Target, a MoaD/ThiS family protein from Bacteroidota: MTITVLMFGRIAELTGAQRQTLHDIPDTNRLQQHVTQMYPDMANLTYSIAVNTVMIRENTALTDGDTIALMPPFSGG

Starting binder, a nanobody: EVQLVESGGGVVQPGGSLRLSCAASGSTSGIFAMAWYRQAPGKQRELVALILSSGYTYSADSVKGRFTISRVNAKDTVYLQMNSLRPEDTALYYCYMDLKRGREFFDYWGQGTLVTVSS

Computed backbone of the complex, before any changes:
Amino acid sequence: MTITVLMFGRIAELTGAQRQTLHDIPDTNRLQQHVTQMYPDMANLTYSIAVNTVMIRENTALTDGDTIALMPPFSGG
Amino acid sequence: EVQLVESGGGVVQPGGSLRLSCAASGSTSGIFAMAWYRQAPGKQRELVALILSSGYTYSADSVKGRFTISRVNAKDTVYLQMNSLRPEDTALYYCYMDLKRGREFFDYWGQGTLVTVSS
């Protein structure tokens, strides 16, 4: 089970990557835990998550081939 | 192969407005995200605004309320409307595009369009 994580803005600067492939991450809570373990400074960064371009607000199950975007939080008008 | 061409840059007085355009040509199927970045002299390139193919938009805090990203769904063109421009907005503005085709991802950058805000 493989997912692709896209990283934008300060997230990409912090991680040094625009994209990363992850394996066997079952939901977005586990994704956040994994990312913080790999990049501890992510714990200090607030960010938003989209799954297949749809913004999510709660723990969301992931399936093979899902594309996740980690984005800077809220953009006001 | 995709090519991105920015336009609309120029010299403008503080408080003025500009509209940047980014036209994509070539094989543009699978667009996932489009964005504008900028780089001022001596600074790192920074994300200014982002739009996902779903229509979700983001603008950086430094331009919030002044800059708006938009896309015409029937065209592979993204716009950046810049209002209430300030000297600190002076930078080279780059268009960015991320495409997904099957299991492969492709990212493209334009050459940039210069925006200068000075009296």
């Amino acid at each position: 089970m493989t997912i692709t994580v896209l990283m934008f803005g300060r997230i990409a600067e912090l991680t040094g990557a625009q994209r990363q492939t992850l394996h066997d991450i079952p939901d977005t809570n586990r994704l956040q835990q994994h990312v913080t373990q790999m990049y501890p400074d992510m714990a200090n960064l607030t960010y938003s998550i989209a799954v297949n371009t749809v913004m999510i607000r709660e723990n969301t199950a992931l399936t093979d081939g899902d594309t996740i975007a980690l984005m800077p939080p809220f953009s006001g008008g | 192969e995709v090519q991105l061409v920015e336009s609309g840059g120029g010299v403008v007085q503080p408080g003025g407005s500009l509209r940047l355009s980014c036209a994509a040509s070539g094989s543009t199927s699978g667009i996932f995200a489009m964005a504008w970045y900028r780089q001022a002299p001596g600074k790192q390139r920074e994300l200014v605004a982002l739009i996902l193919s779903s229509g979700y938009t983001y603008s950086a805090d430094s331009v919030k309320g002044r800059f708006t990203i938009s896309r015409v769904n029937a065209k592979d063109t993204v716009y950046l409307q810049m209002n209430s421009l300030r000297p600190e907005d002076t930078a080279l503005y780059y268009c960015y595009m991320d495409l997904k085709r099957g299991r492969e991802f492709f990212d493209y950058w334009g050459q940039g369009t210069l925006v200068t805000v000075s009296s």

The modelled site centred on the target's strand residues T4, L6, F8, R19, T67 and M71, bordered by loops carrying T53, M55 and P72. The nanobody's F32 in CDR1 and F105 in CDR3 lay against target L6 and T67, its CDR2 covered T53 and M71, and its D98 and D107 formed salt bridges with target R19. Residues are numbered sequentially along each chain, not by an antibody scheme.

All structures and mutation effects described here were computed, not measured. Each mutant was built on the current lead and compared with it.

## Mutant 1: S54L, T57H, K100R

Together, S54L and T57H in CDR2 and K100R in CDR3 were predicted to destabilize binding. Binder S54 had hydrogen-bonded to the backbone of target T53, which a leucine side chain cannot do, and binder K100 to target G65 and T67. Binder T57 had no consistent partner. The mutant could not be placed reliably, so the cause remained open.

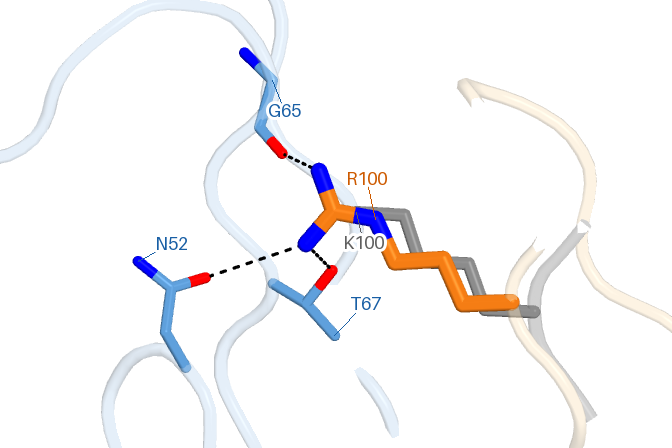
K100R near target N52, G65 and T67, with the old side chain gray, the new one orange and target residues blue. Only one of the repeated predictions is pictured each time, with dashes for its possible hydrogen bonds; a bond that most other predictions lack is treated as absent in the text.

## Mutant 2: Y56Q

Versus the current lead, Y56Q was predicted to bind equally well. In CDR2, the tyrosine had rested on target M55 and M71, while glutamine kept only M55. The ring's contact with M71 seemed dispensable.

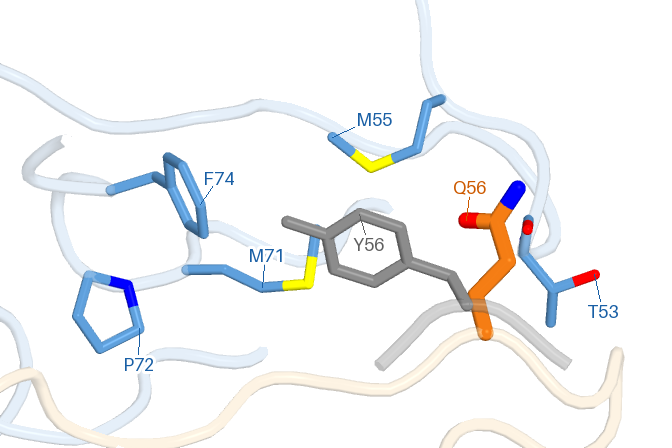
Y56Q with target T53, M55, M71, P72 and F74.

## Mutant 3: Y96F

Computationally, the binder carrying Y96F bound comparably to the current lead. This residue at the base of CDR3 had only grazed target F8 and Q18. Without its hydroxyl it still brushed F8, so little had changed.

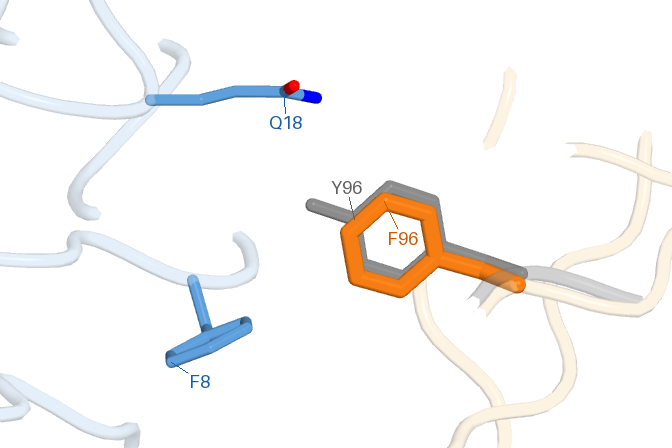
Y96F with target F8 and Q18.

## Mutant 4: Y56N, Y58A, Y96L

For Y56N, Y58A and Y96L combined, the predicted result was parity with the current lead. Binder N56 kept target M55 and traded M71 for F74. Binder Y58 had leaned on target P72, which alanine only skimmed, and binder L96 made no lasting contact. Elsewhere, binder S59 gained a hydrogen bond to target S75, and binder A33 left target F8. The tyrosines appeared replaceable, although gains and losses may have cancelled.

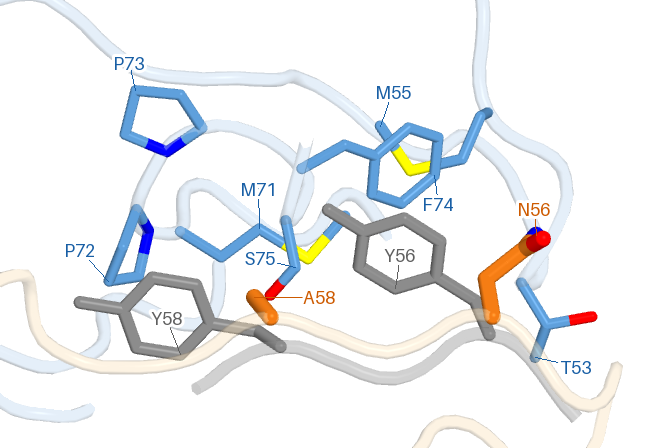
Y56N and Y58A with target T53, M55, M71, P72, P73, F74 and S75.

## Mutant 5: S59G

With S59G, the binder was expected to bind as strongly as the current lead. Neither serine nor glycine at this CDR2 position held a consistent contact with the target.

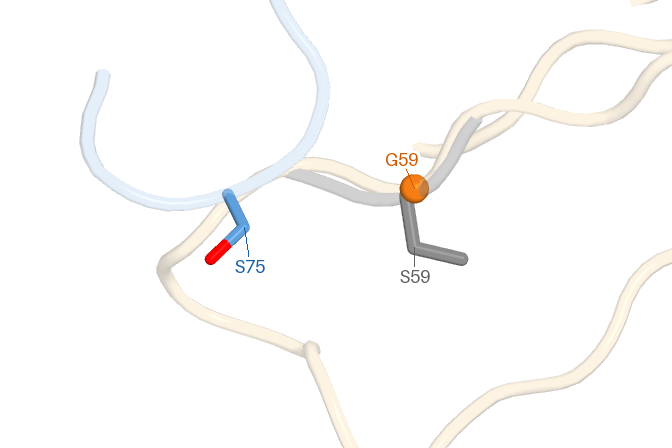
S59G with target S75.

## Mutant 6: Y56E

The change Y56E was predicted to be neutral for binding. Like glutamine, glutamate stayed on target M55 and gave up M71, while binder Y58 picked up target F74. Even a charge was tolerated here, perhaps because it could stay exposed to water.

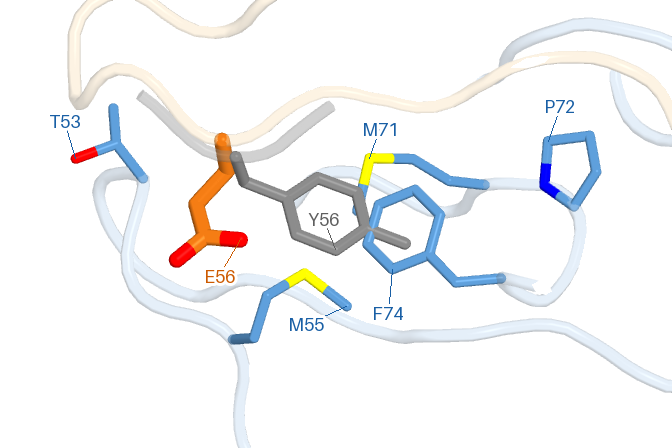
Y56E with target T53, M55, M71, P72 and F74.

## Mutant 7: Y56F, R103Q, D107W

Against the current lead, the mutant with Y56F, R103Q and D107W was predicted to bind about as well, but it sat in a different pose. Binder F56 no longer held target M55 or M71, and Q103 lost the arginine's faint contact with target D64. Binder W107 lay on target G9, R10 and E13 instead of pairing with R19. The tie therefore said little about these mutations in the original pose, and the starting design remained the lead.

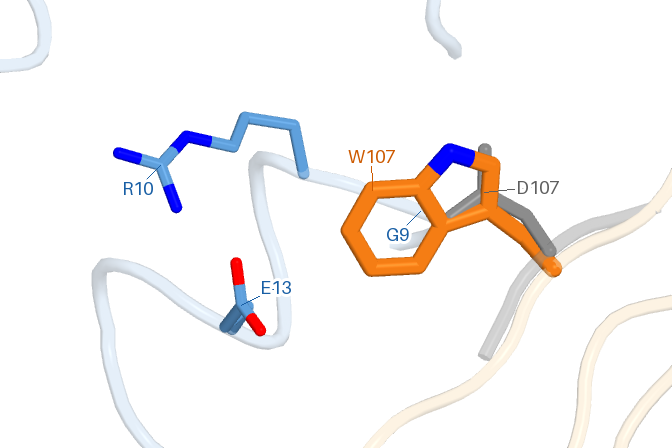
D107W with target G9, R10 and E13, the old binder laid onto the new pose.

## Mutant 8: L52F, Y56Q, D98L

Computationally, the binder carrying L52F, Y56Q and D98L bound far more favorably than the current lead. In CDR2, binder F52 kept the leucine's contacts with target T53 and M71 and extended to A50 and A69, whose small side chains plausibly left room for a ring. Binder Q56 lay against target V54 and M55 and hydrogen-bonded to the M55 backbone. In CDR3, L98 gave up the salt bridge with target R19 and sat loosely by L6, F8 and R19.

Binder Y58 also gained target M71, while binder A33 lost target F8 and binder K100 lost its bond to target G65. Since Y56Q alone had been neutral, the gain probably required L52F, D98L or both. All three mutations were carried forward.

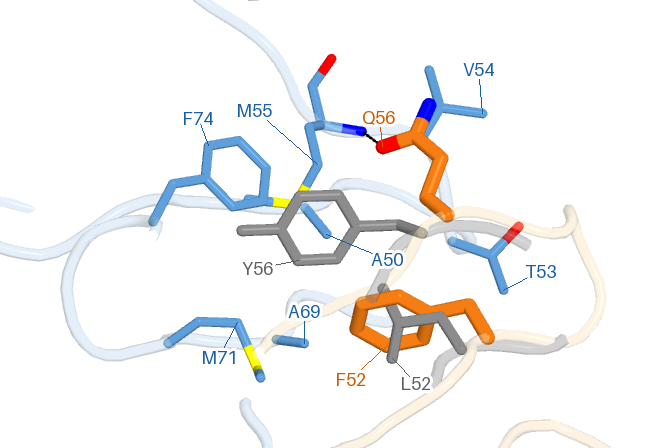
L52F and Y56Q with target A50, T53, V54, M55, A69, M71 and F74.

## Mutant 9: F105W

For F105W, predicted binding was on a par with the current lead. Tryptophan covered the same target residues as phenylalanine: T4, L6, R19 and T67. Binder Q44 reached target E13 and binder S54 eased off target T53, but the larger ring itself found no new partner.

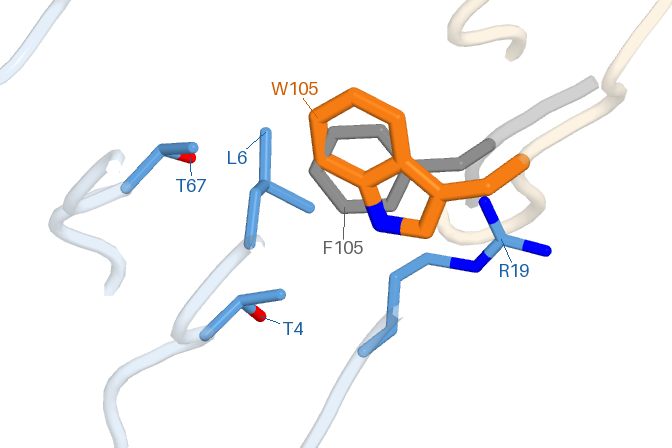
F105W with target T4, L6, R19 and T67.

## Mutant 10: F52Y, S53L, F105Q

With F52Y, S53L and F105Q, the binder was expected to bind far more weakly than the current lead. No reliable pose emerged. A hydroxyl on binder residue 52 might have crowded target A50 and A69, and leucine added bulk where binder S53 had just brushed target T53. Glutamine removed the binder ring that had covered target T4, L6, R19 and T67. Any of these could have contributed.

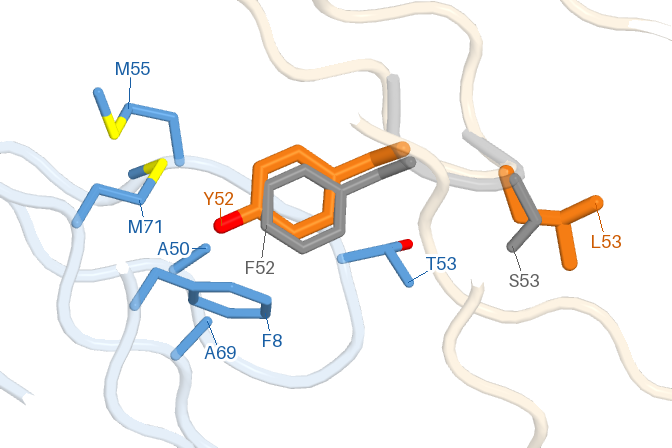
F52Y and S53L with target F8, A50, T53, M55, A69 and M71.

## Mutant 11: L98Y

The change L98Y was predicted to destabilize binding. Yet tyrosine pressed on target L6 and F8, which leucine had only skimmed, and hydrogen-bonded to the Q18 backbone. Binder Q44 gained target E13 and binder K100 regained target G65, while binder S54 eased off target T53. These contacts did not readily explain the loss.

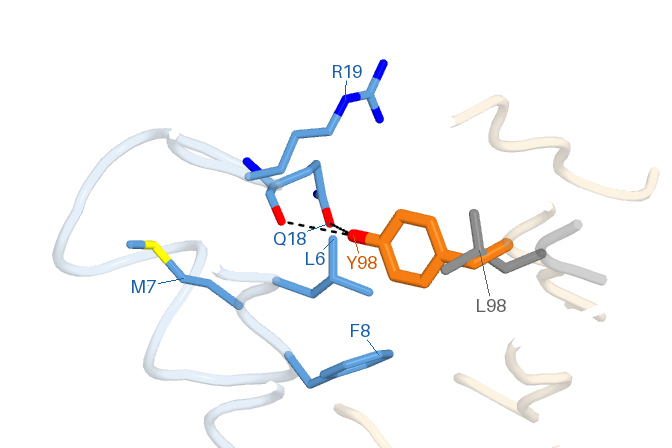
L98Y with target L6, M7, F8, Q18 and R19.

## Mutant 12: D107Q

Versus the current lead, D107Q was predicted to bind worse. The binder's aspartate had formed a salt bridge with target R19, whereas glutamine hydrogen-bonded to target Q18. In this pose, a neutral hydrogen bond seemed a poor substitute for the charge pair.

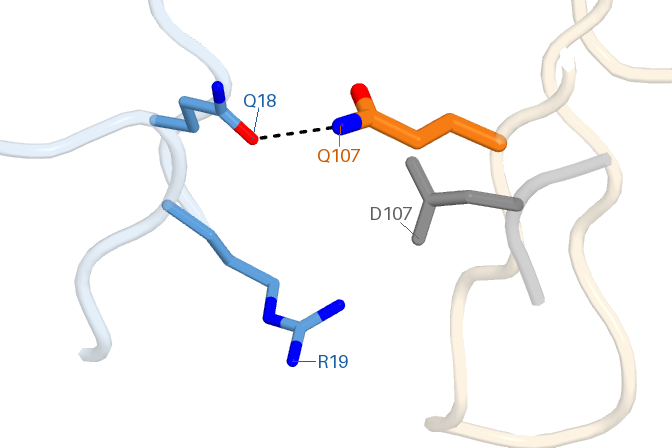
D107Q with target Q18 and R19.

## Mutant 13: Y58G

Computationally, the binder carrying Y58G bound more favorably than the current lead, and it became the new lead. The CDR2 tyrosine had rested on target M71, while glycine only grazed target F74. Lost contact could not explain a gain, but removing the ring or freeing the backbone may have helped CDR2 settle. Alanine here had earlier been neutral, though alongside other mutations in a different background.

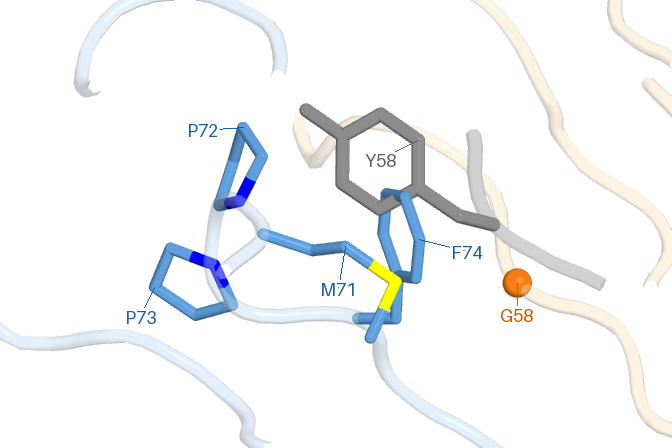
Y58G with target M71, P72, P73 and F74.

## Mutant 14: L98R

For L98R, the predicted result was a loss relative to the current lead. Binder L98 by now rested on target F8, and arginine added L6 and a hydrogen bond to the Q18 backbone. Binder Y37 and Y96 gained target G9 and F8, respectively, but binder D107 lost its salt bridge with target R19. A positive charge may have disturbed that pair. Since tyrosine had also lost, the position may more generally disfavor large, polar-tipped side chains.

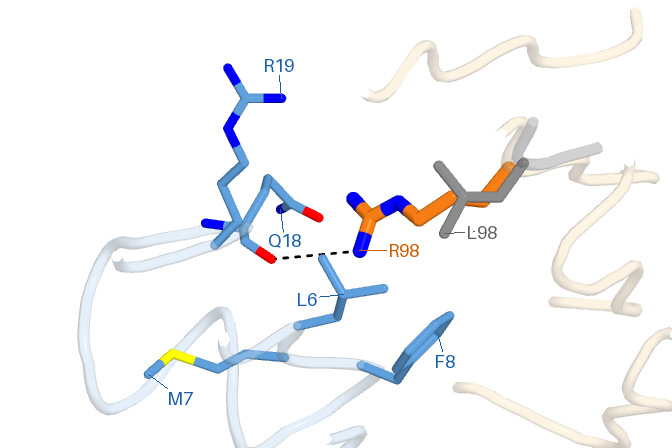
L98R with target L6, M7, F8, Q18 and R19.

## Mutant 15: F105W

Tried on the newer lead, F105W was expected to bind as strongly as that lead. The ring again covered target T4, L6, R19 and T67. Binder Y37 gained a hydrogen bond to the target G9 backbone, while binder S54 and Q56 packed less closely against the target loop from T53 to M55. Phenylalanine was kept.

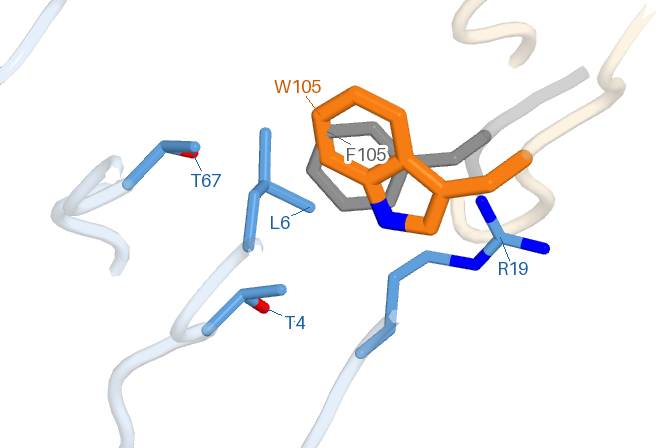
F105W with target T4, L6, R19 and T67.

## Mutant 16: T57G

The change T57G was predicted to stabilize binding and was carried forward. Binder T57 had only brushed target G77, and glycine only brushed target F74, while framework residue L47 of the binder gained contact with target G9. A second adjacent glycine may have let CDR2 relax, as the direct contacts explained little.

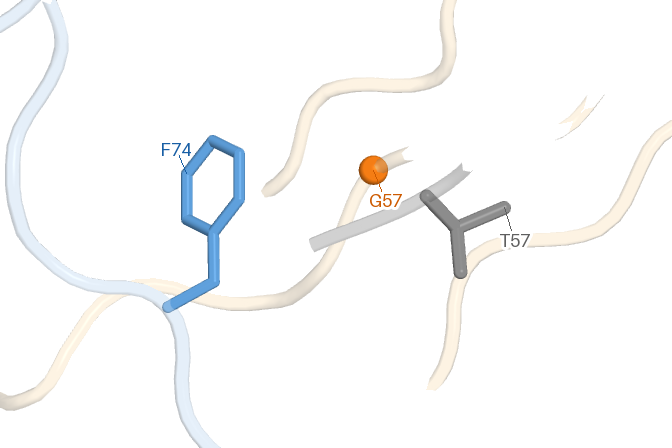
T57G with target F74.

## Mutant 17: L50E

Versus the current lead, L50E was predicted to bind far worse. Glutamate kept the CDR2 leucine's contact with target F8, and both it and binder L47 gained target F74. The likely cost was burying a carboxylate against aromatic rings that offered no opposite charge.

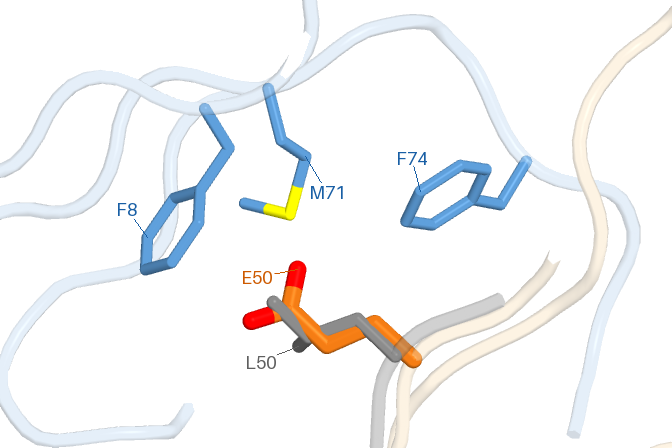
L50E with target F8, M71 and F74.

## What the predictions favored

The best design carried L52F, Y56Q, T57G, Y58G and D98L. It had a confidently modelled interface and was predicted to bind far better than the starting nanobody.

Final sequence: EVQLVESGGGVVQPGGSLRLSCAASGSTSGIFAMAWYRQAPGKQRELVALIFSSGQGGSADSVKGRFTISRVNAKDTVYLQMNSLRPEDTALYYCYMLLKRGREFFDYWGQGTLVTVSS

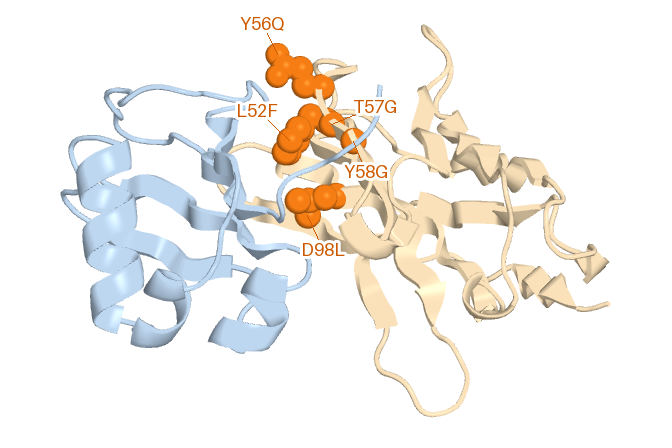
The final complex, with the target pale blue, the binder pale orange and side chains that differ from the start as orange spheres.

The predictions favored nonpolar side chains over the target's strands: binder L50 on F8, binder F52 over A50, T53, A69 and M71, and either phenylalanine or tryptophan at binder position 105 over T4, L6, R19 and T67. Binder F32 also covered target L6, T53 and T67, though it was never varied.

Around this core, the preferred design paired binder D107 with target R19 and binder R103 with target D64. Binder S54, Q56 and S59 hydrogen-bonded to the target backbone at T53, M55 and S75, although position 56 had tolerated several side chains. Glycine was favored at binder positions 57 and 58.

The predictions argued against a negative charge at binder position 50, tyrosine or arginine in place of leucine at 98, and loss of the charge at 107 in this pose. Added contacts alone did not signal better predicted binding: this target favored side chains whose size and polarity matched the surface they met.